Mutating a minibinder against a bacterial polyketide cyclase/dehydrase family protein

The starting design is a 67-residue minibinder that sits on its target through two helices and a short strand. The target is a bacterial protein of the polyketide cyclase/dehydrase and lipid transport family.

Target: MYTLHVTKMIAAPIDEVFDAYTDHERLSEVFGVRSCRVTRPGDTERNGLGAVRELDCGPIRLCEEITGFERPHRMQYRIRDSRPRADHRYGQVDFIETAQGTQVTWTTIFGIQAPLIGKVLDPAFGIGFGVAFRLVLRNVERRVLTARNVDASRGGAHLASHRPAQRRP

Starting design: QSPMREAFKKLLRLIAREVREQRARQRNGDDDDGDEKDIHVELTAEFLAELDEILDELLDAQEAEAQ

Co-folded model of the target and the binder:
Amino acid sequence: MYTLHVTKMIAAPIDEVFDAYTDHERLSEVFGVRSCRVTRPGDTERNGLGAVRELDCGPIRLCEEITGFERPHRMQYRIRDSRPRADHRYGQVDFIETAQGTQVTWTTIFGIQAPLIGKVLDPAFGIGFGVAFRLVLRNVERRVLTARNVDASRGGAHLASHRPAQRRP
Amino acid sequence: QSPMREAFKKLLRLIAREVREQRARQRNGDDDDGDEKDIHVELTAEFLAELDEILDELLDAQEAEAQ
């Protein structure tokens, strides 16, 4: 089993960081992610508890269900199906308000089962997922900072709503 | 040649270096004589600082190509 903790400080308010992180289909914008779709909306919120997201990362494909959703402090998920097969115990993302902004801690415990050799323990997989998680969090950070700048610009400009697909929290 | 390709090459080199270093720790017989079956992947502050610089280059290149 791999135990992975990835932490990042994002200099933005907790609600904005939580909204940006939990906008699941925006994962399609992350380098290496071909697509991310919410195939089942959550019980109360589209991206909240009970939502199912499907990620296509080329050789890696994941189907994940949101199993905990405590706005704005915590999201929990579990891999329902994956290629390659994974033994996933849980995934959790914690958001803590600090003097410098929002501390995000992404925690997951998983194993990889390979045909013929069984359990995989090569550090490449743990490092690879750690890099991927850091990249996702860096994407969230840049999206939040860009959104704040765009909102300031729109407050001073009368741009027609020519971008209906651009949705912000 | 492209900024995105260059950033991606830097990313792969950084990852390969870290994998090599962690594999070496496993081969040199970490003090856990195989009693521990789990891998705790720890990414140091130094690794993360290098990683962040490369990720910024990658994301900047991605944005430039979207222009």

The binder's strand pairs with the target's first strand at M1 and T3. Its first helix lies over target F31, P123, I127 and V131, while its second presents leucines and acidic side chains to target R134, R138 and R142. All structures here are predicted, and every outcome is computed from them rather than measured. Mutations are always in the binder, and each mutant is compared with the parent sequence, the best design so far.

1. Q: Binder I39 pairs with the target strand and touches target Y2 and L121. L43 meets target G130, L51 meets V131 and R134, and D56 forms salt bridges with R138 and R142. What does I39T/L43V/L51K/D56K do? A: It is predicted to be severely damaging, and no reliable bound structure emerges. The new lysines may be repelled by the target's arginines, though the four mutations cannot be separated.

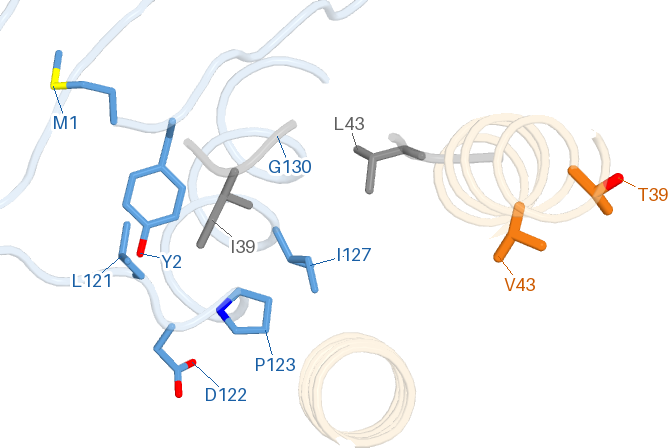
I39T and L43V overlaid on the parent's pose near target Y2, L121 and G130, with old side chains gray, new ones orange and target residues blue. In every panel, a dashed line is a polar contact in that particular model; a bond that most other predictions lack is treated as absent in the text.

2. Q: Binder E18 rests on target I127, D38 grazes M1, F47 touches V131, and L55 touches R134 and L135. How does E18M/D38Q/F47V/L55A fare? A: This mutant is predicted to be advantageous and becomes the parent sequence. M18 stays on target I127, Q38 settles against M1, V47 has no lasting contact, and A55 meets R138. Binder D52 now also touches R138, although it nears the like-charged E141. Smaller side chains may let the second helix seat better.

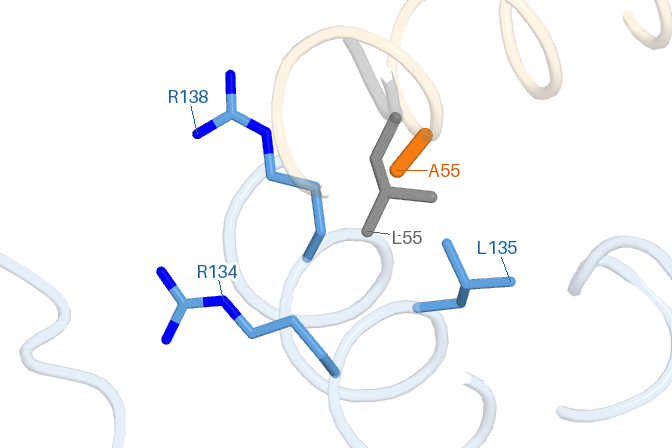
L55A beside target R134, L135 and R138.

3. Q: Binder M18 lies on target I127, loop residue E36 touches target M1, and E42 has no regular partner. What follows from M18E/E36P/E42T? A: The prediction is advantageous, making this the parent sequence. The restored E18 still touches target I127, while P36 and T42 make no persistent contact. The contacts do not explain the gain; proline might stiffen the loop before the strand.

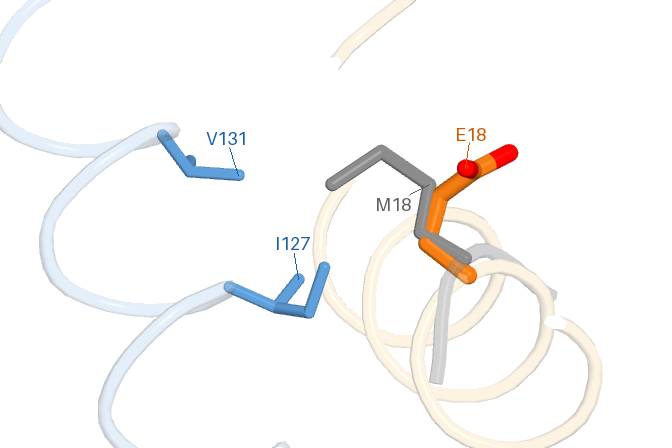
M18E beside target I127 and V131.

4. Q: Binder L11 touches target F31, strand residue V41 nestles against L4, G126 and I127, and L43 meets G130. D52 forms salt bridges with target K8 and R134. What about L11A/V41I/L43M/D52G? A: Severe damage is predicted, with no dependable placement of the binder. Glycine removes a charge and tends to weaken helices, and isoleucine may crowd the space at 41. Either could contribute.

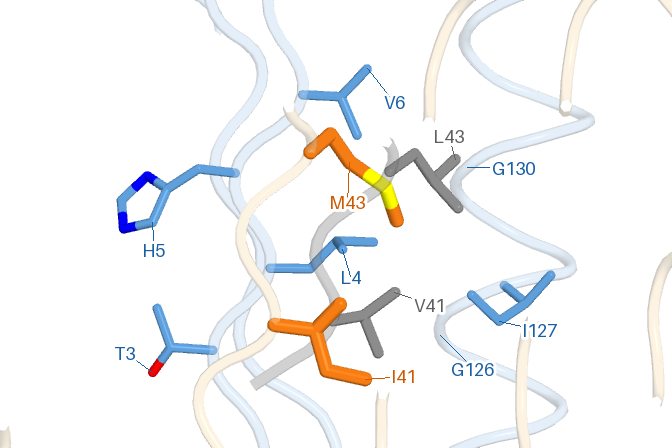
V41I and L43M near target L4, G126, I127 and G130.

5. Q: Binder V19 touches target A124 and I127, K37 hydrogen-bonds to M1 through its backbone, and I39 lies against Y2 and L121. How does V19T/K37G/I39Y compare? A: It is predicted to be tolerated, and the parent stays. T19 keeps only target A124, and G37 retains the backbone bond, which needs no side chain. Y39 preserves the strand pairing and packing, reaches target P123 and hydrogen-bonds to the L121 backbone. Gains and losses may cancel.

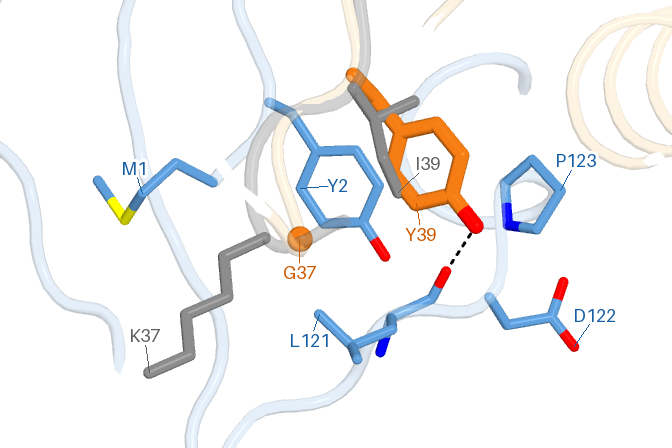
I39Y and K37G near target M1, Y2, L121 and P123.

6. Q: Binder I15 touches target V131, R23 forms a salt bridge with D122 and leans on P123, and L48 lies along R134. What is the effect of I15L/R23F/L48V? A: The set is predicted to be highly damaging. L15 and V48 keep their partners, while F23 meets target V120 and P123 without the salt bridge. Binder K37 loses its bond to target M1, and I39 leaves L121, suggesting that the strand's entry has loosened.

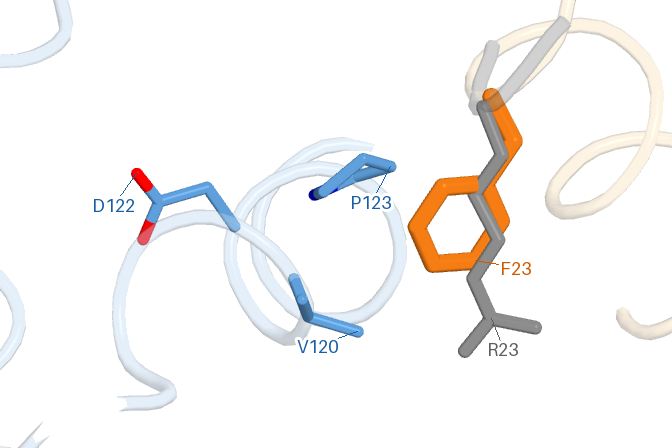
R23F beside target V120, D122 and P123.

7. Q: Binder R23 pairs with target D122, L43 touches G130, and Q62 brushes E29 and F31. Where does R23K/L43F/Q62R land? A: It comes out as tolerated in the prediction and is not kept. K23 stays on target P123 but loses the salt bridge. F43 spreads over target I127, G130 and V131, and R62 hydrogen-bonds to the backbone of S28, V30 and V33. These additions may only offset the loss, or none may matter much.

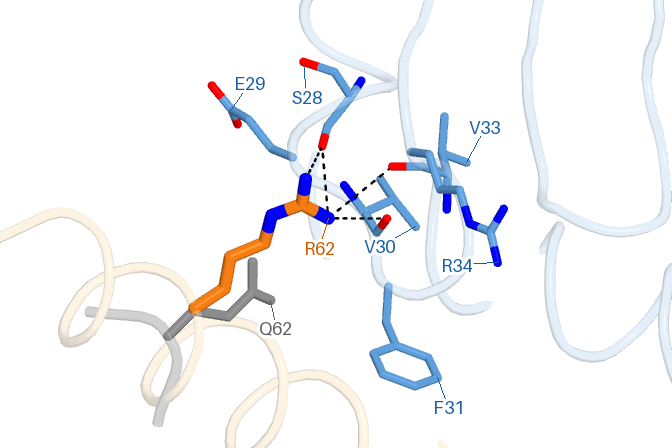
Q62R beside target S28, E29, V30 and V33.

8. Q: Binder Q26 skims target P123, while P36 and Q67 have no regular partners. What happens with Q26K/P36W/Q67V? A: The mutant is predicted to be damaging. K26 only grazes target L121, W36 only grazes M1 and Y2, and V67 finds no partner. The contacts explain little, though losing proline may make the loop floppier.

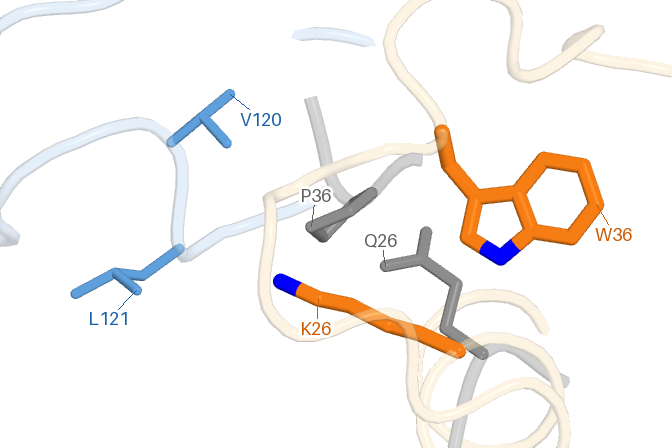
P36W and Q26K near target V120 and L121, with the parent overlaid on the mutant's pose.

9. Q: Binder V19 sits on target A124 and I127, I39 on Y2 and L121, and Q62 lightly on E29 and F31. How does V19T/I39T/Q62L perform? A: The modelled result is severely damaging, with no trustworthy complex. V19T appeared in a tolerated mutant, whereas I39T also appeared in mutant 1. Threonine may be too small and polar for this patch, although Q62L could share the blame.

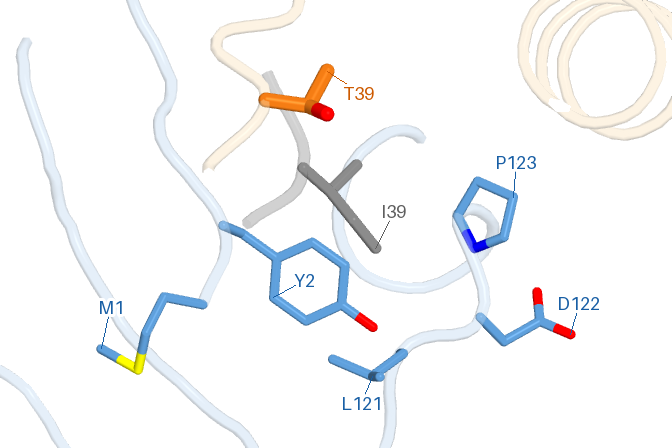
I39T overlaid on the parent's pose near target Y2, L121 and P123.

10. Q: Binder E18 contacts target I127, I39 contacts Y2 and L121, and L48 contacts R134. What comes of E18A/I39Q/L48V? A: Damage is predicted. A18 and V48 keep their partners, and Q39 keeps the strand pairing and target Y2 but loses L121. Backbone bonds may need nonpolar packing beside them, but L48V, shared with mutant 6, is also a suspect.

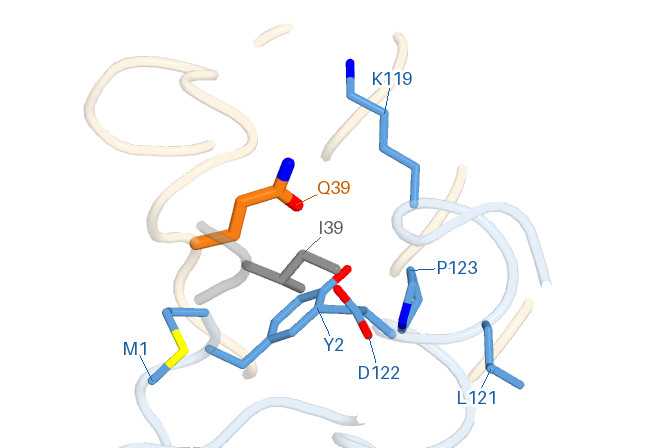
I39Q near target M1, Y2 and L121.

11. Q: Binder H40 touches target T3, D56 bridges R138 and R142, and Q67 has no regular partner. What does H40F/D56E/Q67Y bring? A: These mutations are together predicted to be damaging. F40 stays on target T3, Y67 remains unengaged, and E56 keeps both salt bridges. Binder D52 loses its contact with target R138, so the longer acid may rearrange the arginines, but the contacts give no clear cause.

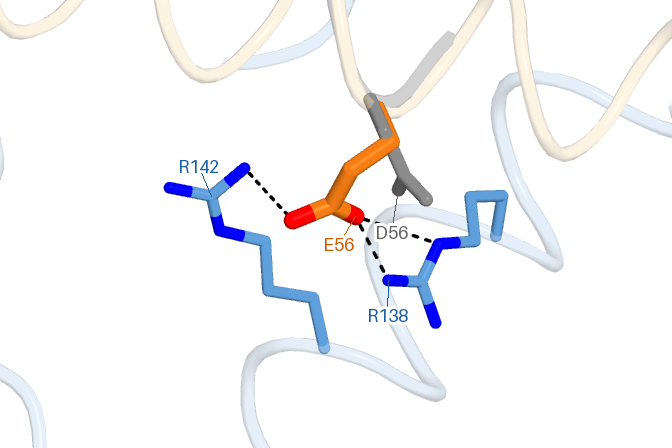
D56E beside target R138 and R142.

12. Q: Binder L11 rests on target F31, L48 on R134 and L59 on R142. How does L11M/L48K/L59V turn out? A: It is predicted to be damaging, and the binder shifts. M11 moves to target V131, K48 just brushes H5 and R134, and V59 moves to R138. Binder F8 leaves target F31, and I15 trades V131 for A124 and I127. The original leucines probably help hold the helices in register.

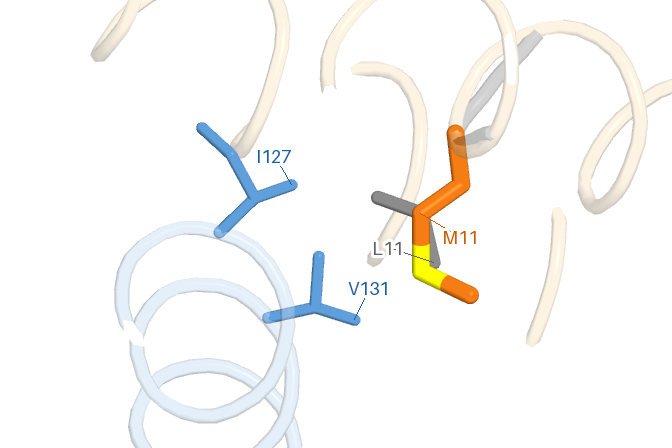
L11M near target I127 and V131, with the parent overlaid on the mutant's pose.

13. Q: Binder I39 touches target Y2 and L121, L48 touches R134, A55 touches R138, and L58 touches F31. What is expected of I39L/L48A/A55R/L58V? A: The prediction is severely damaging, and the binder finds no convincing position. R55 would put bulk and positive charge against target R138, while A48 and V58 trim nonpolar contacts. With those present, I39L cannot be judged alone.

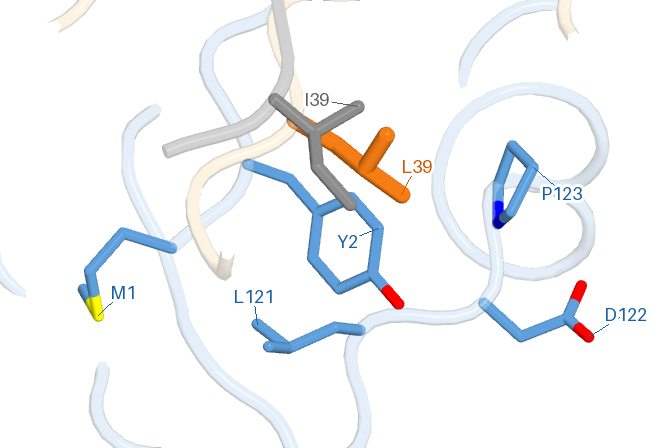
I39L overlaid on the parent's pose near target Y2, L121 and P123.

14. Q: Binder R23 pairs with target D122, D52 pairs with K8 and R134, and L59 lies on R142. How does R23K/D52N/L59A do? A: Heavy damage is predicted, along with a shifted pose. K23 loses steady contact, N52 touches target R134 without salt bridges, and A59 moves to R138. Binder L11 leaves target F31. Since R23K appeared in a tolerated mutant, the lost charge at 52 and lost bulk at 59 are likelier causes.

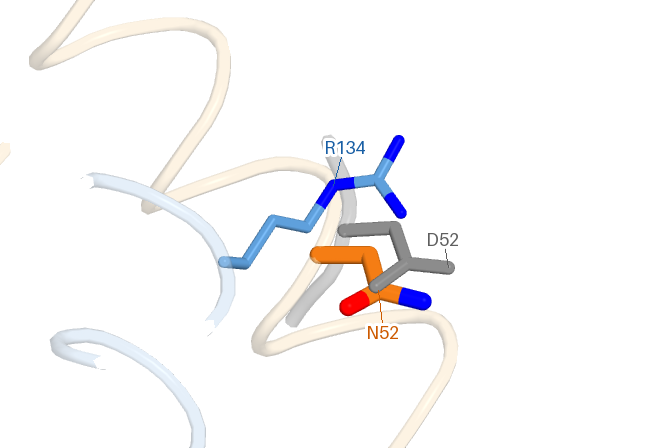
D52N beside target R134, with the parent overlaid on the mutant's pose.

15. Q: Binder V19 touches target A124 and I127, and V41 fits against L4, G126 and I127. L59 and E63 both engage target R142. What results from V19I/V41Q/L59I/E63F? A: This combination is predicted to be damaging and displaces the binder. I19 moves to target P123, I59 moves to L135 and R138, and F63 forfeits the salt bridge. Q41 still pairs with the target strand but lies against Y2, probably because a polar side chain suits valine's nonpolar site poorly.

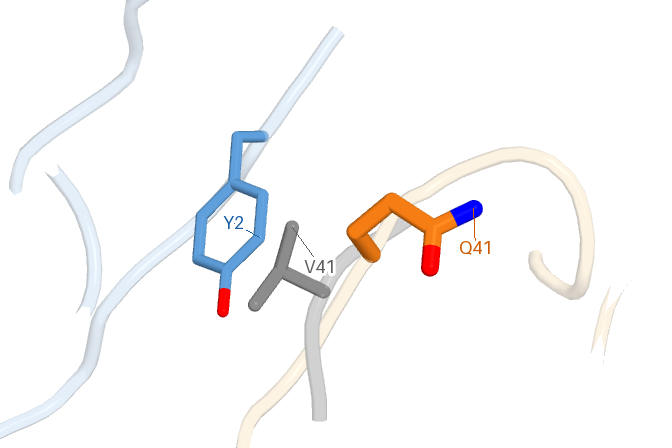
V41Q beside target Y2, with the parent overlaid on the mutant's pose.

16. Q: Binder R23 pairs with target D122, V41 sits among L4, G126 and I127, and D60 pairs with R142. What does R23K/V41F/D60N change? A: It is predicted to be damaging. K23 keeps only target P123, and N60 replaces its salt bridge with a hydrogen bond. F41 touches target Y2 and G126 but leaves L4 and I127, suggesting that the ring is too large for the site.

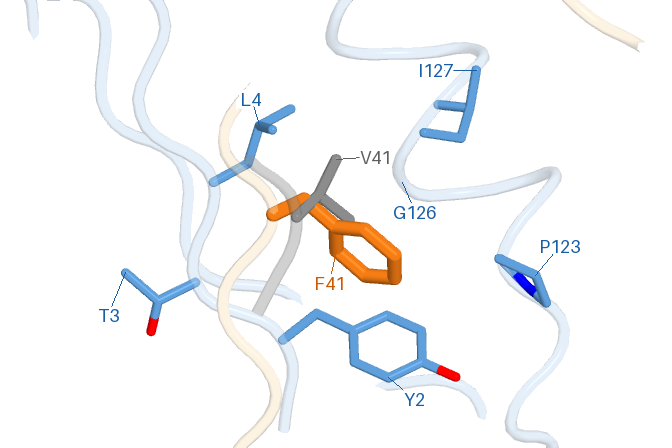
V41F among target Y2, L4, G126 and I127.

The best design is mutant 3, which carries E36P/D38Q/E42T/F47V/L55A relative to the start. Together these are predicted to be strongly advantageous, and the interface is modelled with confidence.

Final design: QSPMREAFKKLLRLIAREVREQRARQRNGDDDDGDPKQIHVTLTAEVLAELDEIADELLDAQEAEAQ

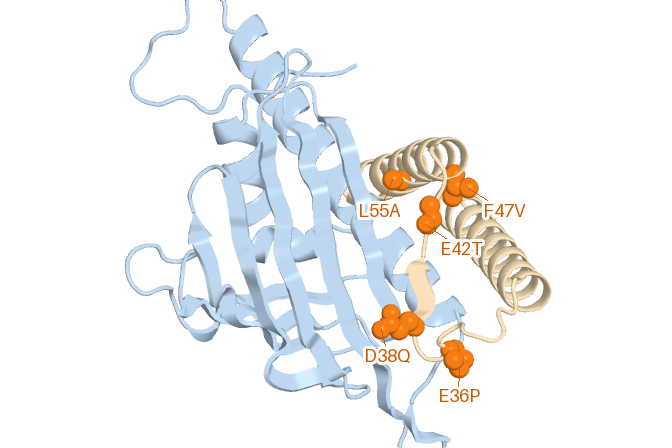
The final complex, with the target pale blue, the binder pale orange and side chains that differ from the start as orange spheres.

What does this target want from a binder? Mutations came in groups, so preferences at single positions are inferences. The predictions favor a binder strand paired with target M1 and T3, with isoleucine or tyrosine at 39 reaching target L121 and a compact valine at 41. They also favor nonpolar cover of target F31 by binder M4, F8, L11 and L58, and of target A124, I127 and V131 by I15, V19 and L51.

Against target R134, R138 and R142, the predictions favor acids at binder 52, 56, 60 and 63, leucines at 48 and 59, and a small residue at 55. Every mutant altering L59 shifts the modelled pose, and every mutant altering V41, L48, D52 or D56 is predicted to be damaging. The changes to avoid are positive charge facing those arginines, loss of the acids, threonine or glutamine at 39, and larger side chains at 41. Extra contacts alone, such as those of F43 and R62, do not ensure a predicted gain.